Shaping a Helical Minibinder Against a MarR Family Regulator

A helix-borne tryptophan, with a second one a turn away, is the most distinctive residue of the site considered here. The target was a MarR family transcriptional regulator from Bifidobacterium, possibly one domain of it, and the binder was a 74-residue, three-helix protein. All structures and binding changes were computed predictions, not laboratory measurements.

Target sequence: MGFEDDAVHELWTTVWGHKSVMQREMVRGAHGEAFVIRQLAHIGTMTPSQLADAMRATSGRVSTLLSSMEKKGLVTREVDPDDRRVVRVSLTDSGRERGRRDMQEMRDAVCWIFSQMGERRTREFIDLTREFMTYMSICRPGKPRPTPEEVQAAFDEQSKRRESDGEQRARN

Starting binder sequence: MTEAEKKVYEMMEEFYEEYEEAGDDAVEALNAAMFAFIDLDEFQEENGVEDPEFQLYLLLSYIQALLALIEESQ

Computed backbone of the complex, before any changes:
């Protein structure tokens, strides 16, 4: 086996060595206030039952979460005027602002990381990541490896997207 | 392929379909990657199997979707 086996192990160990932080963030996003905010911002109004289904959570868990969020002023619950058995949950303006602030904080954290890496190394990281992701887009476990022609086509398509994105940013 | 490996492969195919269906919808893509990663992690733990390549693929897909959502929020 060549260097590739060692590299797969090292990549997995490097990424997985931060599993507990990433795992906590994924669980928080699946079952917490951030999920509710994202879903309501995306969908509009939802019933508690629809939220429970989307979150893969119990109705009791969702009821507790929505009560807490309502006390914080992040959501409102209103009985549907056409069907009093139905409650609709919506974001307040404060809830929308909280969602926007959360996204900005995430962006700021990523920007800080890049600022520490410096521009040169950030560009190198992005270039390598783009190359790796391009191969991943055409290489599937359990399927035949792409032909050289399929590889070239994938990189040509990737280059066209970069060129298009660059022109868009230059116009703005 | 073992039975557990076949199931992981089926989970991977299901994810590919969901992720493709999401298209440019970053919220849908994030949800698909998040739940697939959680489901795979649970399946591997319960069945004593490991597929670190698929786990890595899901994690990278999750990061991709999250970054897209952050960009869209600007």
């Amino acid at each position: 086996m060549g260097f590739e086996d060692d590299a797969v192990h090292e990549l997995w160990t490097t990424v997985w060595g931060h599993k507990s932080v990433m795992q906590r963030e994924m669980v928080r996003g699946a079952h917490g206030e951030a999920f509710v905010i994202r879903q309501l911002a995306h969908i509009g109004t939802m019933t508690p039952s629809q939220l429970a289904d989307a979150m893969r959570a119990t109705s009791g868990r969702v009821s507790t979460l929505l009560s807490s969020m309502e006390k914080k002023g992040l959501v409102t619950r209103e009985v549907d005027p056409d069907d009093r058995r139905v409650v609709r949950v919506s974001l307040t303006d404060s809830g929308r602002e909280r969602g926007r602030r959360d996204m900005q904080e995430m962006r700021d954290a990523v920007c800080w990381i890049f600022s520490q890496m410096g521009e040169r190394r950030t560009r190198e990281f992005i270039d390598l990541t783009r190359e790796f992701m391009t191969y991943m887009s055409i290489c599937r476990p359990g399927k035949p490896r792409p032909t050289p022609e399929e590889v070239q086509a994938a990189f040509d398509e990737q280059s066209k997207r970069r060129e298009s994105d660059g022109e868009q940013r230059a116009r703005n | 392929m073992t039975e557990a490996e076949k199931k992981v492969y089926e989970m991977m195919e299901e994810f590919y379909e969901e992720y493709e269906e999401a298209g440019d919808d970053a919220v849908e893509a994030l949800n698909a990657a998040m739940f697939a990663f959680i489901d795979l992690d649970e399946f591997q733990e319960e069945n004593g199997v490991e597929d670190p390549e698929f786990q890595l693929y899901l994690l990278l897909s999750y990061i991709q979707a999250l970054l897209a959502l952050i960009e869209e929020s600007q």

Each variant was compared with the working design, the best one so far. This was initially the starting binder, which could not be placed reliably on the target.

In the presence of Phe35Asn, in the binder's second helix, predicted binding appeared diminished. Neither version had a dependable pose, so no lost contact could be identified, although the substitution removed a large nonpolar surface.

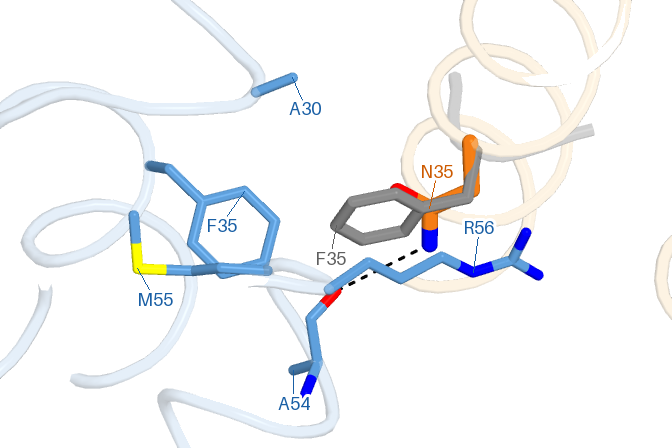
Phe35Asn near target Ala30, Phe35 and Arg56, with the old side chain gray, the new one orange and target residues blue. The close-ups each come from a single predicted structure, whose polar contacts are dashed; a bond that most other predictions lack is treated as absent in the text.

Leu67Lys, in the third helix, probably loosened binding in the prediction. The placement remained uncertain, and a penalty for putting charge at a hydrophobic position was only a possible explanation.

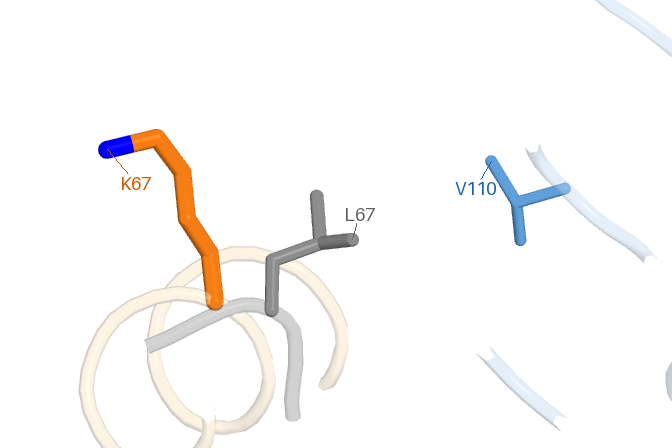
Leu67Lys beside target Val110.

For the binder carrying Phe37Trp + Leu59Val, predicted association was on par with the working design. The pair enlarged an aromatic in the second helix and shortened an aliphatic in the third, without settling the pose. It was not retained.

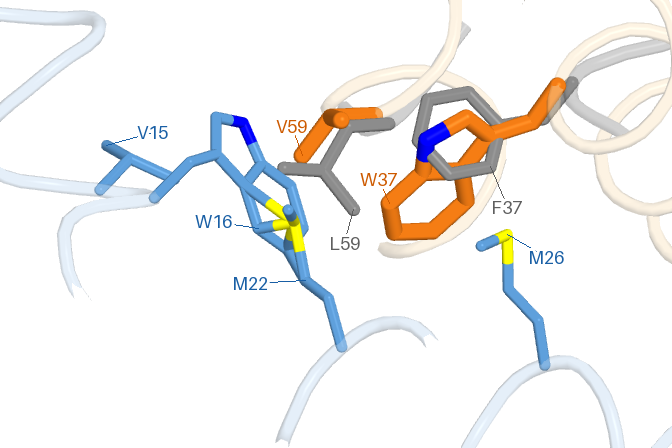
Phe37Trp + Leu59Val with target Val15, Trp16, Met22 and Met26.

For the Glu28Leu variant, computed affinity stayed level. The new leucine in the second helix made no consistent contact with the target, so its hydrophobic surface apparently went unused.

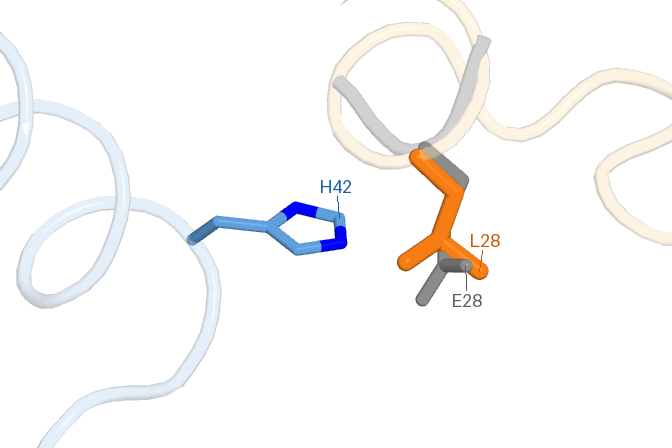
Glu28Leu near target His42.

With Leu67Ile, predicted binding appeared unaffected, and the pose was still unresolved. Taken with the lysine result, this suggested that nonpolar character mattered more at position 67 than branching did. Leucine stayed.

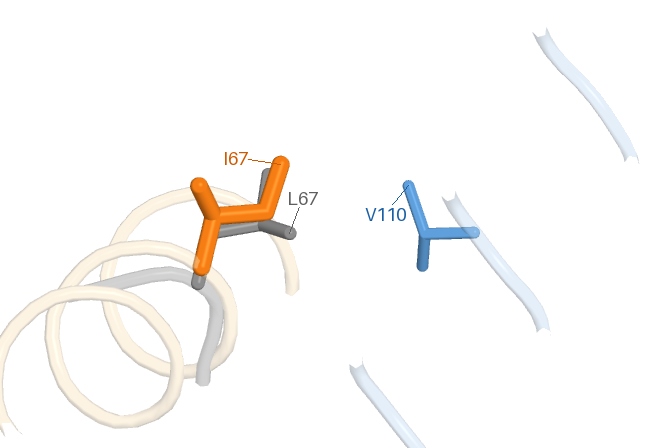
Leu67Ile beside target Val110.

Phe35Asp was predicted to bind more loosely, again without a trustworthy pose. Like asparagine, aspartate offered a short polar group in place of the ring, hinting that this position needed bulk or hydrophobicity.

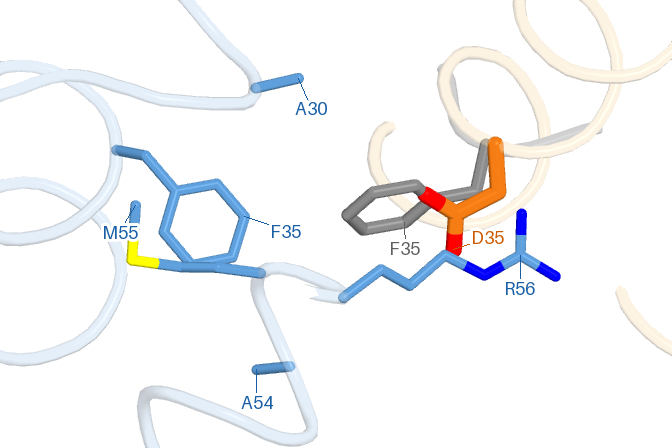
Phe35Asp near target Ala30, Phe35, Met55 and Arg56.

For the binder carrying Val27Asn, modelled association was favored over the working design. A defined pose emerged, in which Asn27, early in the second helix, hydrogen-bonded to target Arg38 and Gln39 and rested against target His42. An amide can both donate and accept hydrogen bonds, whereas a valine side chain can do neither, which plausibly suited this polar patch. The variant became the working design.

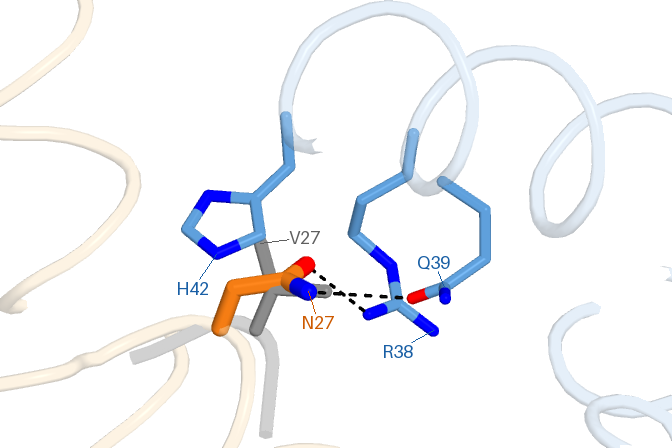
Val27Asn with target Arg38, Gln39 and His42.

For the Met34Gln variant, predicted affinity fell. Met34, in the second helix, had lain against target Gly29, Ala30 and Phe35, and with glutamine the pose became uncertain again. In this background, the methionine's nonpolar packing may have helped hold the binder in place.

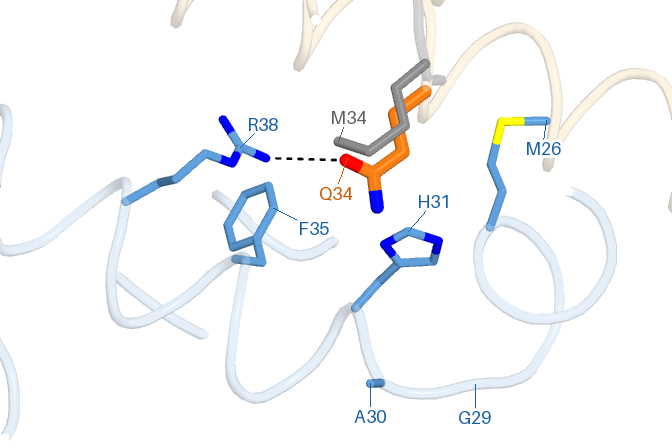
Met34Gln near target Met26, Gly29, Ala30 and Phe35.

In the presence of Glu53Ile, computed binding appeared unchanged. The glutamate in the third helix had no stable partner on the target, and isoleucine only grazed target Leu11 and Met136, perhaps too lightly to matter. Glutamate was kept.

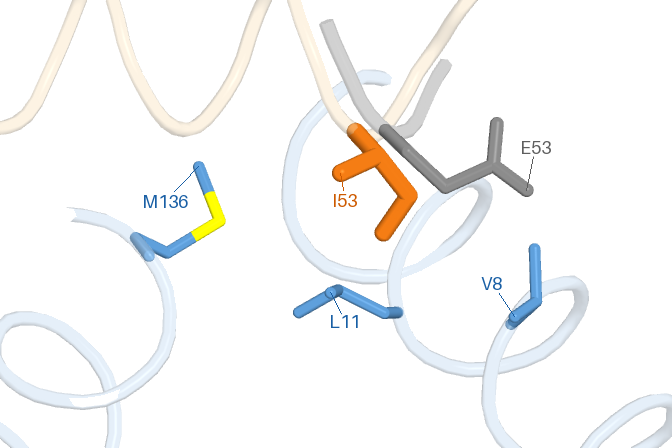
Glu53Ile near target Val8, Leu11 and Met136.

Asn31Arg was predicted to bind far more loosely. Asn31, a turn beyond Asn27, had also hydrogen-bonded to target Arg38 and Gln39, and with arginine no reliable pose remained. A long cation was probably a poor fit, in both size and charge, beside the target's own arginine.

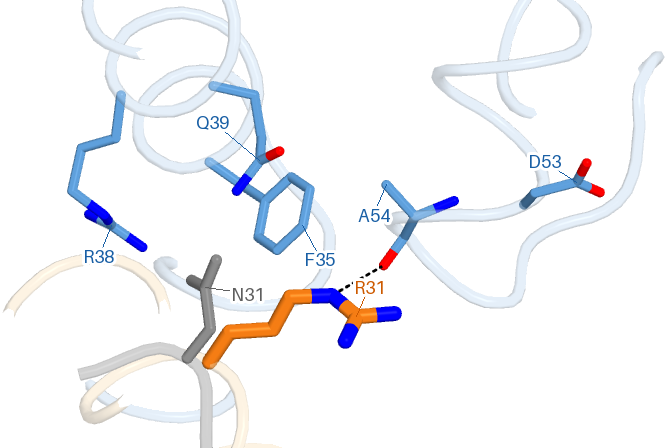
Asn31Arg with target Phe35, Arg38 and Gln39.

For the binder carrying Glu20Asp, in the first helix, predicted association was stronger, and the substitution was adopted. Both acids formed a salt bridge with target Arg140, so the new contacts lay elsewhere. Binder Tyr16 gained a hydrogen bond to the backbone of target Pro141 and packed against target Lys143, while binder Phe35 reached target Ala54. The shorter acid may have seated the helix closer to this loop.

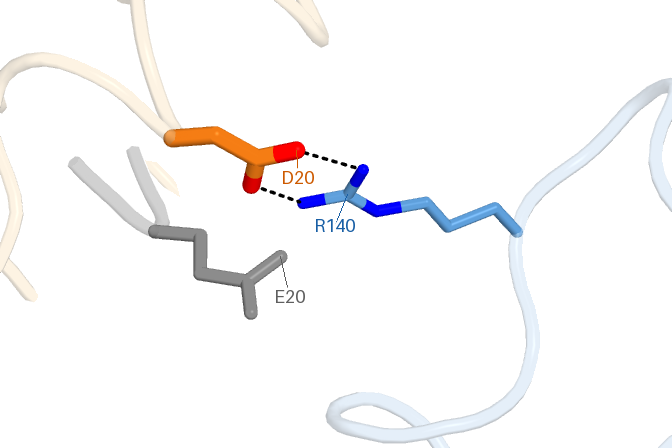
Glu20Asp with target Arg140.

For the Pro52Glu + Leu59Tyr variant, modelled affinity rose, and both third-helix substitutions were carried forward. Glu52 lay against target Trp12, as proline had. Tyr59 kept leucine's contacts with target Trp16 and Met22 and extended to Met26. Elsewhere, binder Tyr16 packed on target Pro141, and binder Glu50 formed a salt bridge with target Lys19. The larger ring may have filled the hydrophobic surface better, or removing proline may have eased the helix, but the effects could not be separated.

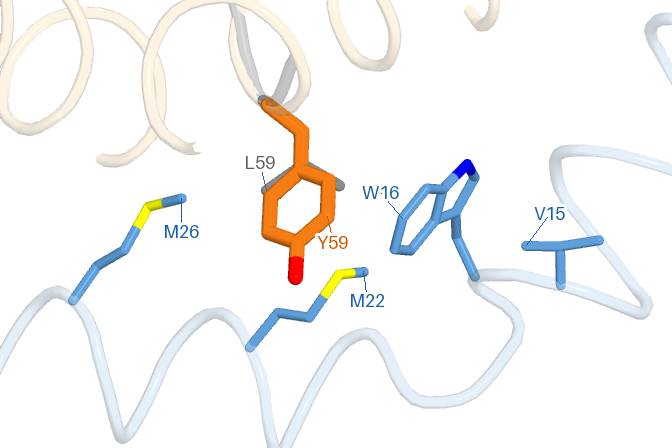
Leu59Tyr with target Val15, Trp16, Met22 and Met26.

In the presence of Asp41Asn + Glu52Ala + Tyr59Arg, predicted binding appeared diminished. Asp41, in the second helix, had hydrogen-bonded to target Gln23, which asparagine scarcely reached. Ala52 still touched target Trp12. Arg59 lay along target Trp12, Trp16 and Met22 but lost Met26. Binder Ile63 gained target Met22, while binder Ile38 lost Met26 and the Glu50 salt bridge disappeared. The missing hydrogen bond and the charge among nonpolar residues were both plausible causes, and neither was isolated.

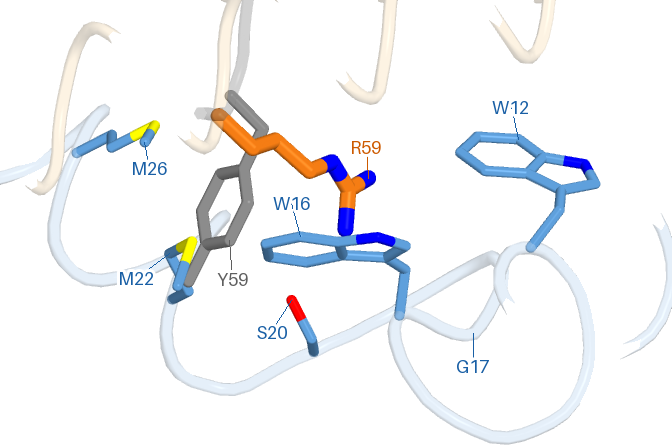
Tyr59Arg with target Trp12, Trp16, Met22 and Met26.

Phe35Lys probably weakened binding, according to the prediction. The binder's ring had packed against target Ala30, Phe35, Ala54, Met55 and Arg56. Lysine retained only Arg56, bringing like charges together. Repulsion could have contributed, but since neutral and acidic replacements had also fared worse, loss of the ring's packing was the likelier common cause.

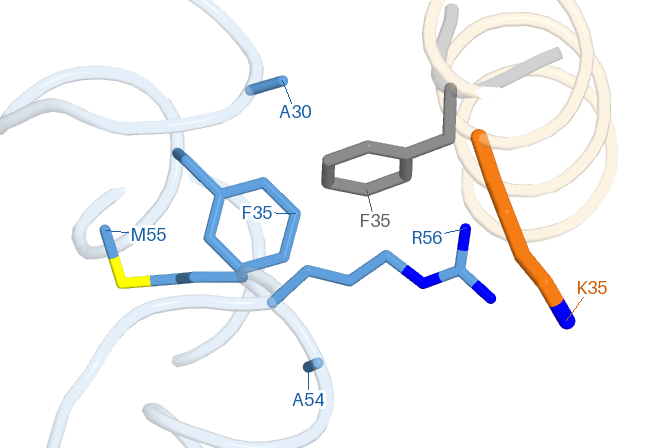
Phe35Lys with target Ala30, Phe35, Ala54, Met55 and Arg56.

For the binder carrying Asp41His, computed association was favored, and this variant became the working design. Histidine preserved both the hydrogen bond and the packing with target Gln23. Binder Phe37 gained target Trp16, Tyr59 gained target Val15, and Glu52 hydrogen-bonded to target His9, although some contacts were lost, including a hydrogen bond from binder Tyr57 to target Arg140. The local contacts did not explain the gain, which may have come from a small shift toward the tryptophan-bearing helix.

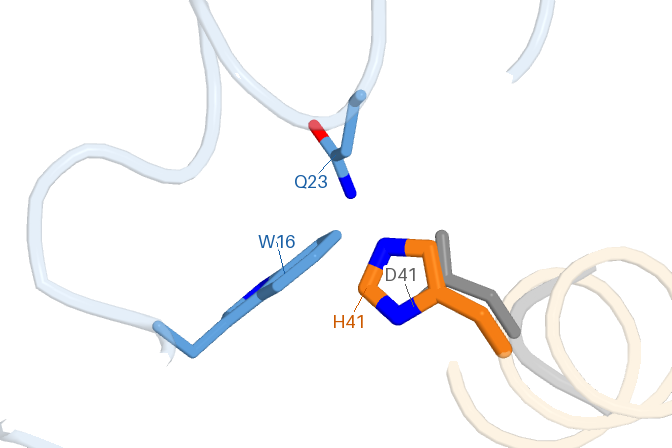
Asp41His with target Trp16 and Gln23.

For the Glu13Arg variant, predicted affinity fell sharply. Glu13, in the first helix, had formed a salt bridge with target Lys143, whereas arginine found no lasting partner. Binder Tyr16 also lost its hold on target Pro141 and Lys143, and binder Phe37 left target Trp12. Reversing the charge seemed to have dislodged the helix from the basic loop.

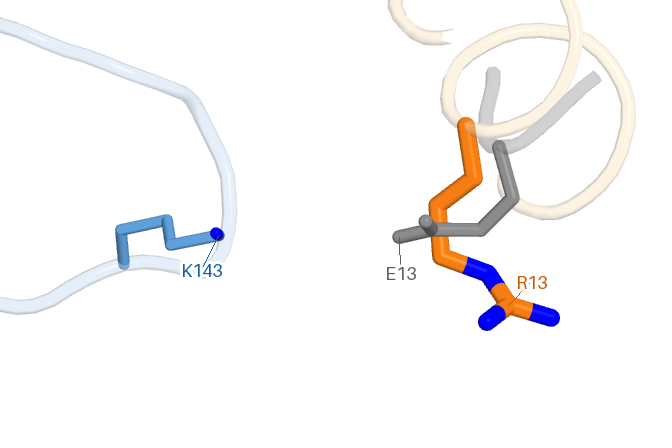
Glu13Arg near target Lys143.

With Met34Gln + Ile38Leu, both in the second helix, predicted binding appeared unaffected. Gln34 gave up methionine's contact with target Phe35 but kept Ala30, packed on Met26 and hydrogen-bonded to its backbone. Leu38 kept target Val27 but lost isoleucine's contact with Met26. Binder Tyr59 also lost target Met22, and binder Gln74 lost a hydrogen bond to target Gln104. Gains and losses may have cancelled, and the working design stood.

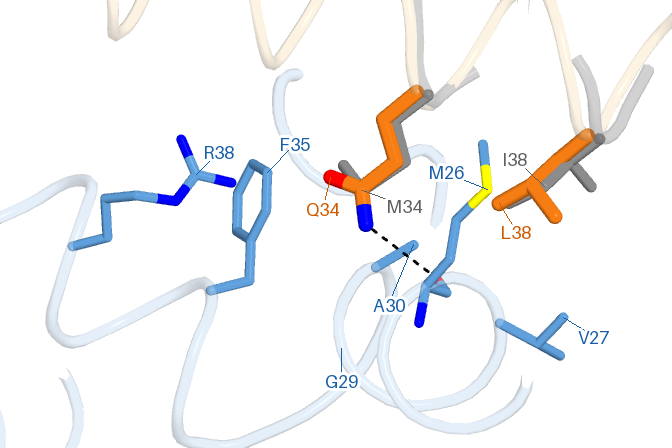
Met34Gln + Ile38Leu with target Met26, Val27, Ala30 and Phe35.

Met34Gln + Ile38Leu + Gln55Ser was predicted to bind more tightly than the working design, and all three were adopted. Gln34 made the same contacts as in the previous variant, and the losses at Tyr59 and Gln74 recurred. However, Leu38 now touched both target Met26 and Val27, and binder Tyr57 regained its hydrogen bond to target Arg140. Ser55, in the third helix, lay against target Trp12 as glutamine had. Since the other two substitutions together had been neutral, serine made the difference in this background, perhaps because a smaller side chain let the helix settle beside the tryptophan.

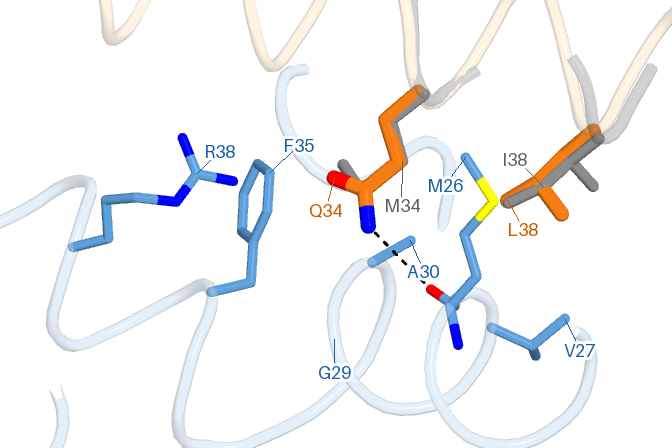
Met34Gln + Ile38Leu with target Met26, Val27, Ala30 and Phe35, in the variant also carrying Gln55Ser.

That variant was the best overall, with a confidently modelled interface and far better predicted binding than the start. It carried Glu20Asp + Val27Asn + Met34Gln + Ile38Leu + Asp41His + Pro52Glu + Gln55Ser + Leu59Tyr.

Final binder sequence: MTEAEKKVYEMMEEFYEEYDEAGDDANEALNAAQFAFLDLHEFQEENGVEDEEFSLYLYLSYIQALLALIEESQ

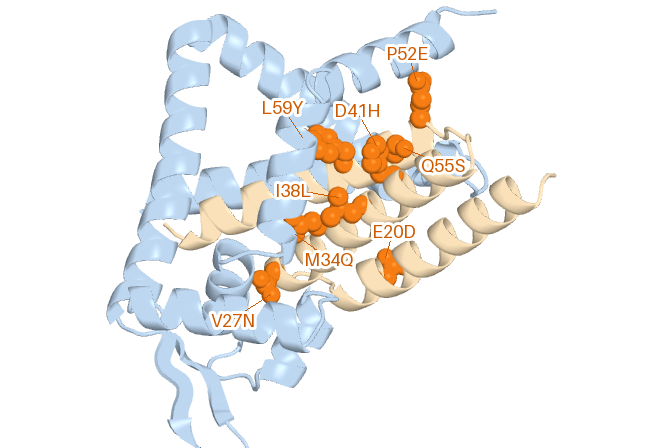
The final complex, with the target pale blue, the binder pale orange and side chains differing from the start as orange spheres.

The predictions favored a binder that combined hydrophobic packing with well-matched polar contacts. Target Trp12, Val15, Trp16 and Met26 formed a nonpolar surface covered by binder Phe37 and Tyr59, with a small serine at position 55 beside Trp12. Binder position 35 needed to keep its aromatic ring against target Ala30, Phe35, Met55 and Arg56. Binder Leu56, Leu60, Leu66 and Ile70 extended the packing to target Leu11, Phe132, Met136 and Met106, although they were never varied.

Among the polar contacts, the predictions favored asparagines at binder positions 27 and 31 facing target Arg38 and Gln39, and histidine at 41 facing target Gln23. The basic loop from target Arg140 to Lys143 was best met by binder Glu13 and Asp20, with Tyr16 between them. Glutamine at 34 was accommodated only in the later combinations, where it bonded to the backbone of target Met26. The substitutions to avoid were arginine at 13 or 31 above all, followed by polar or charged replacements at 35 and lysine at 67.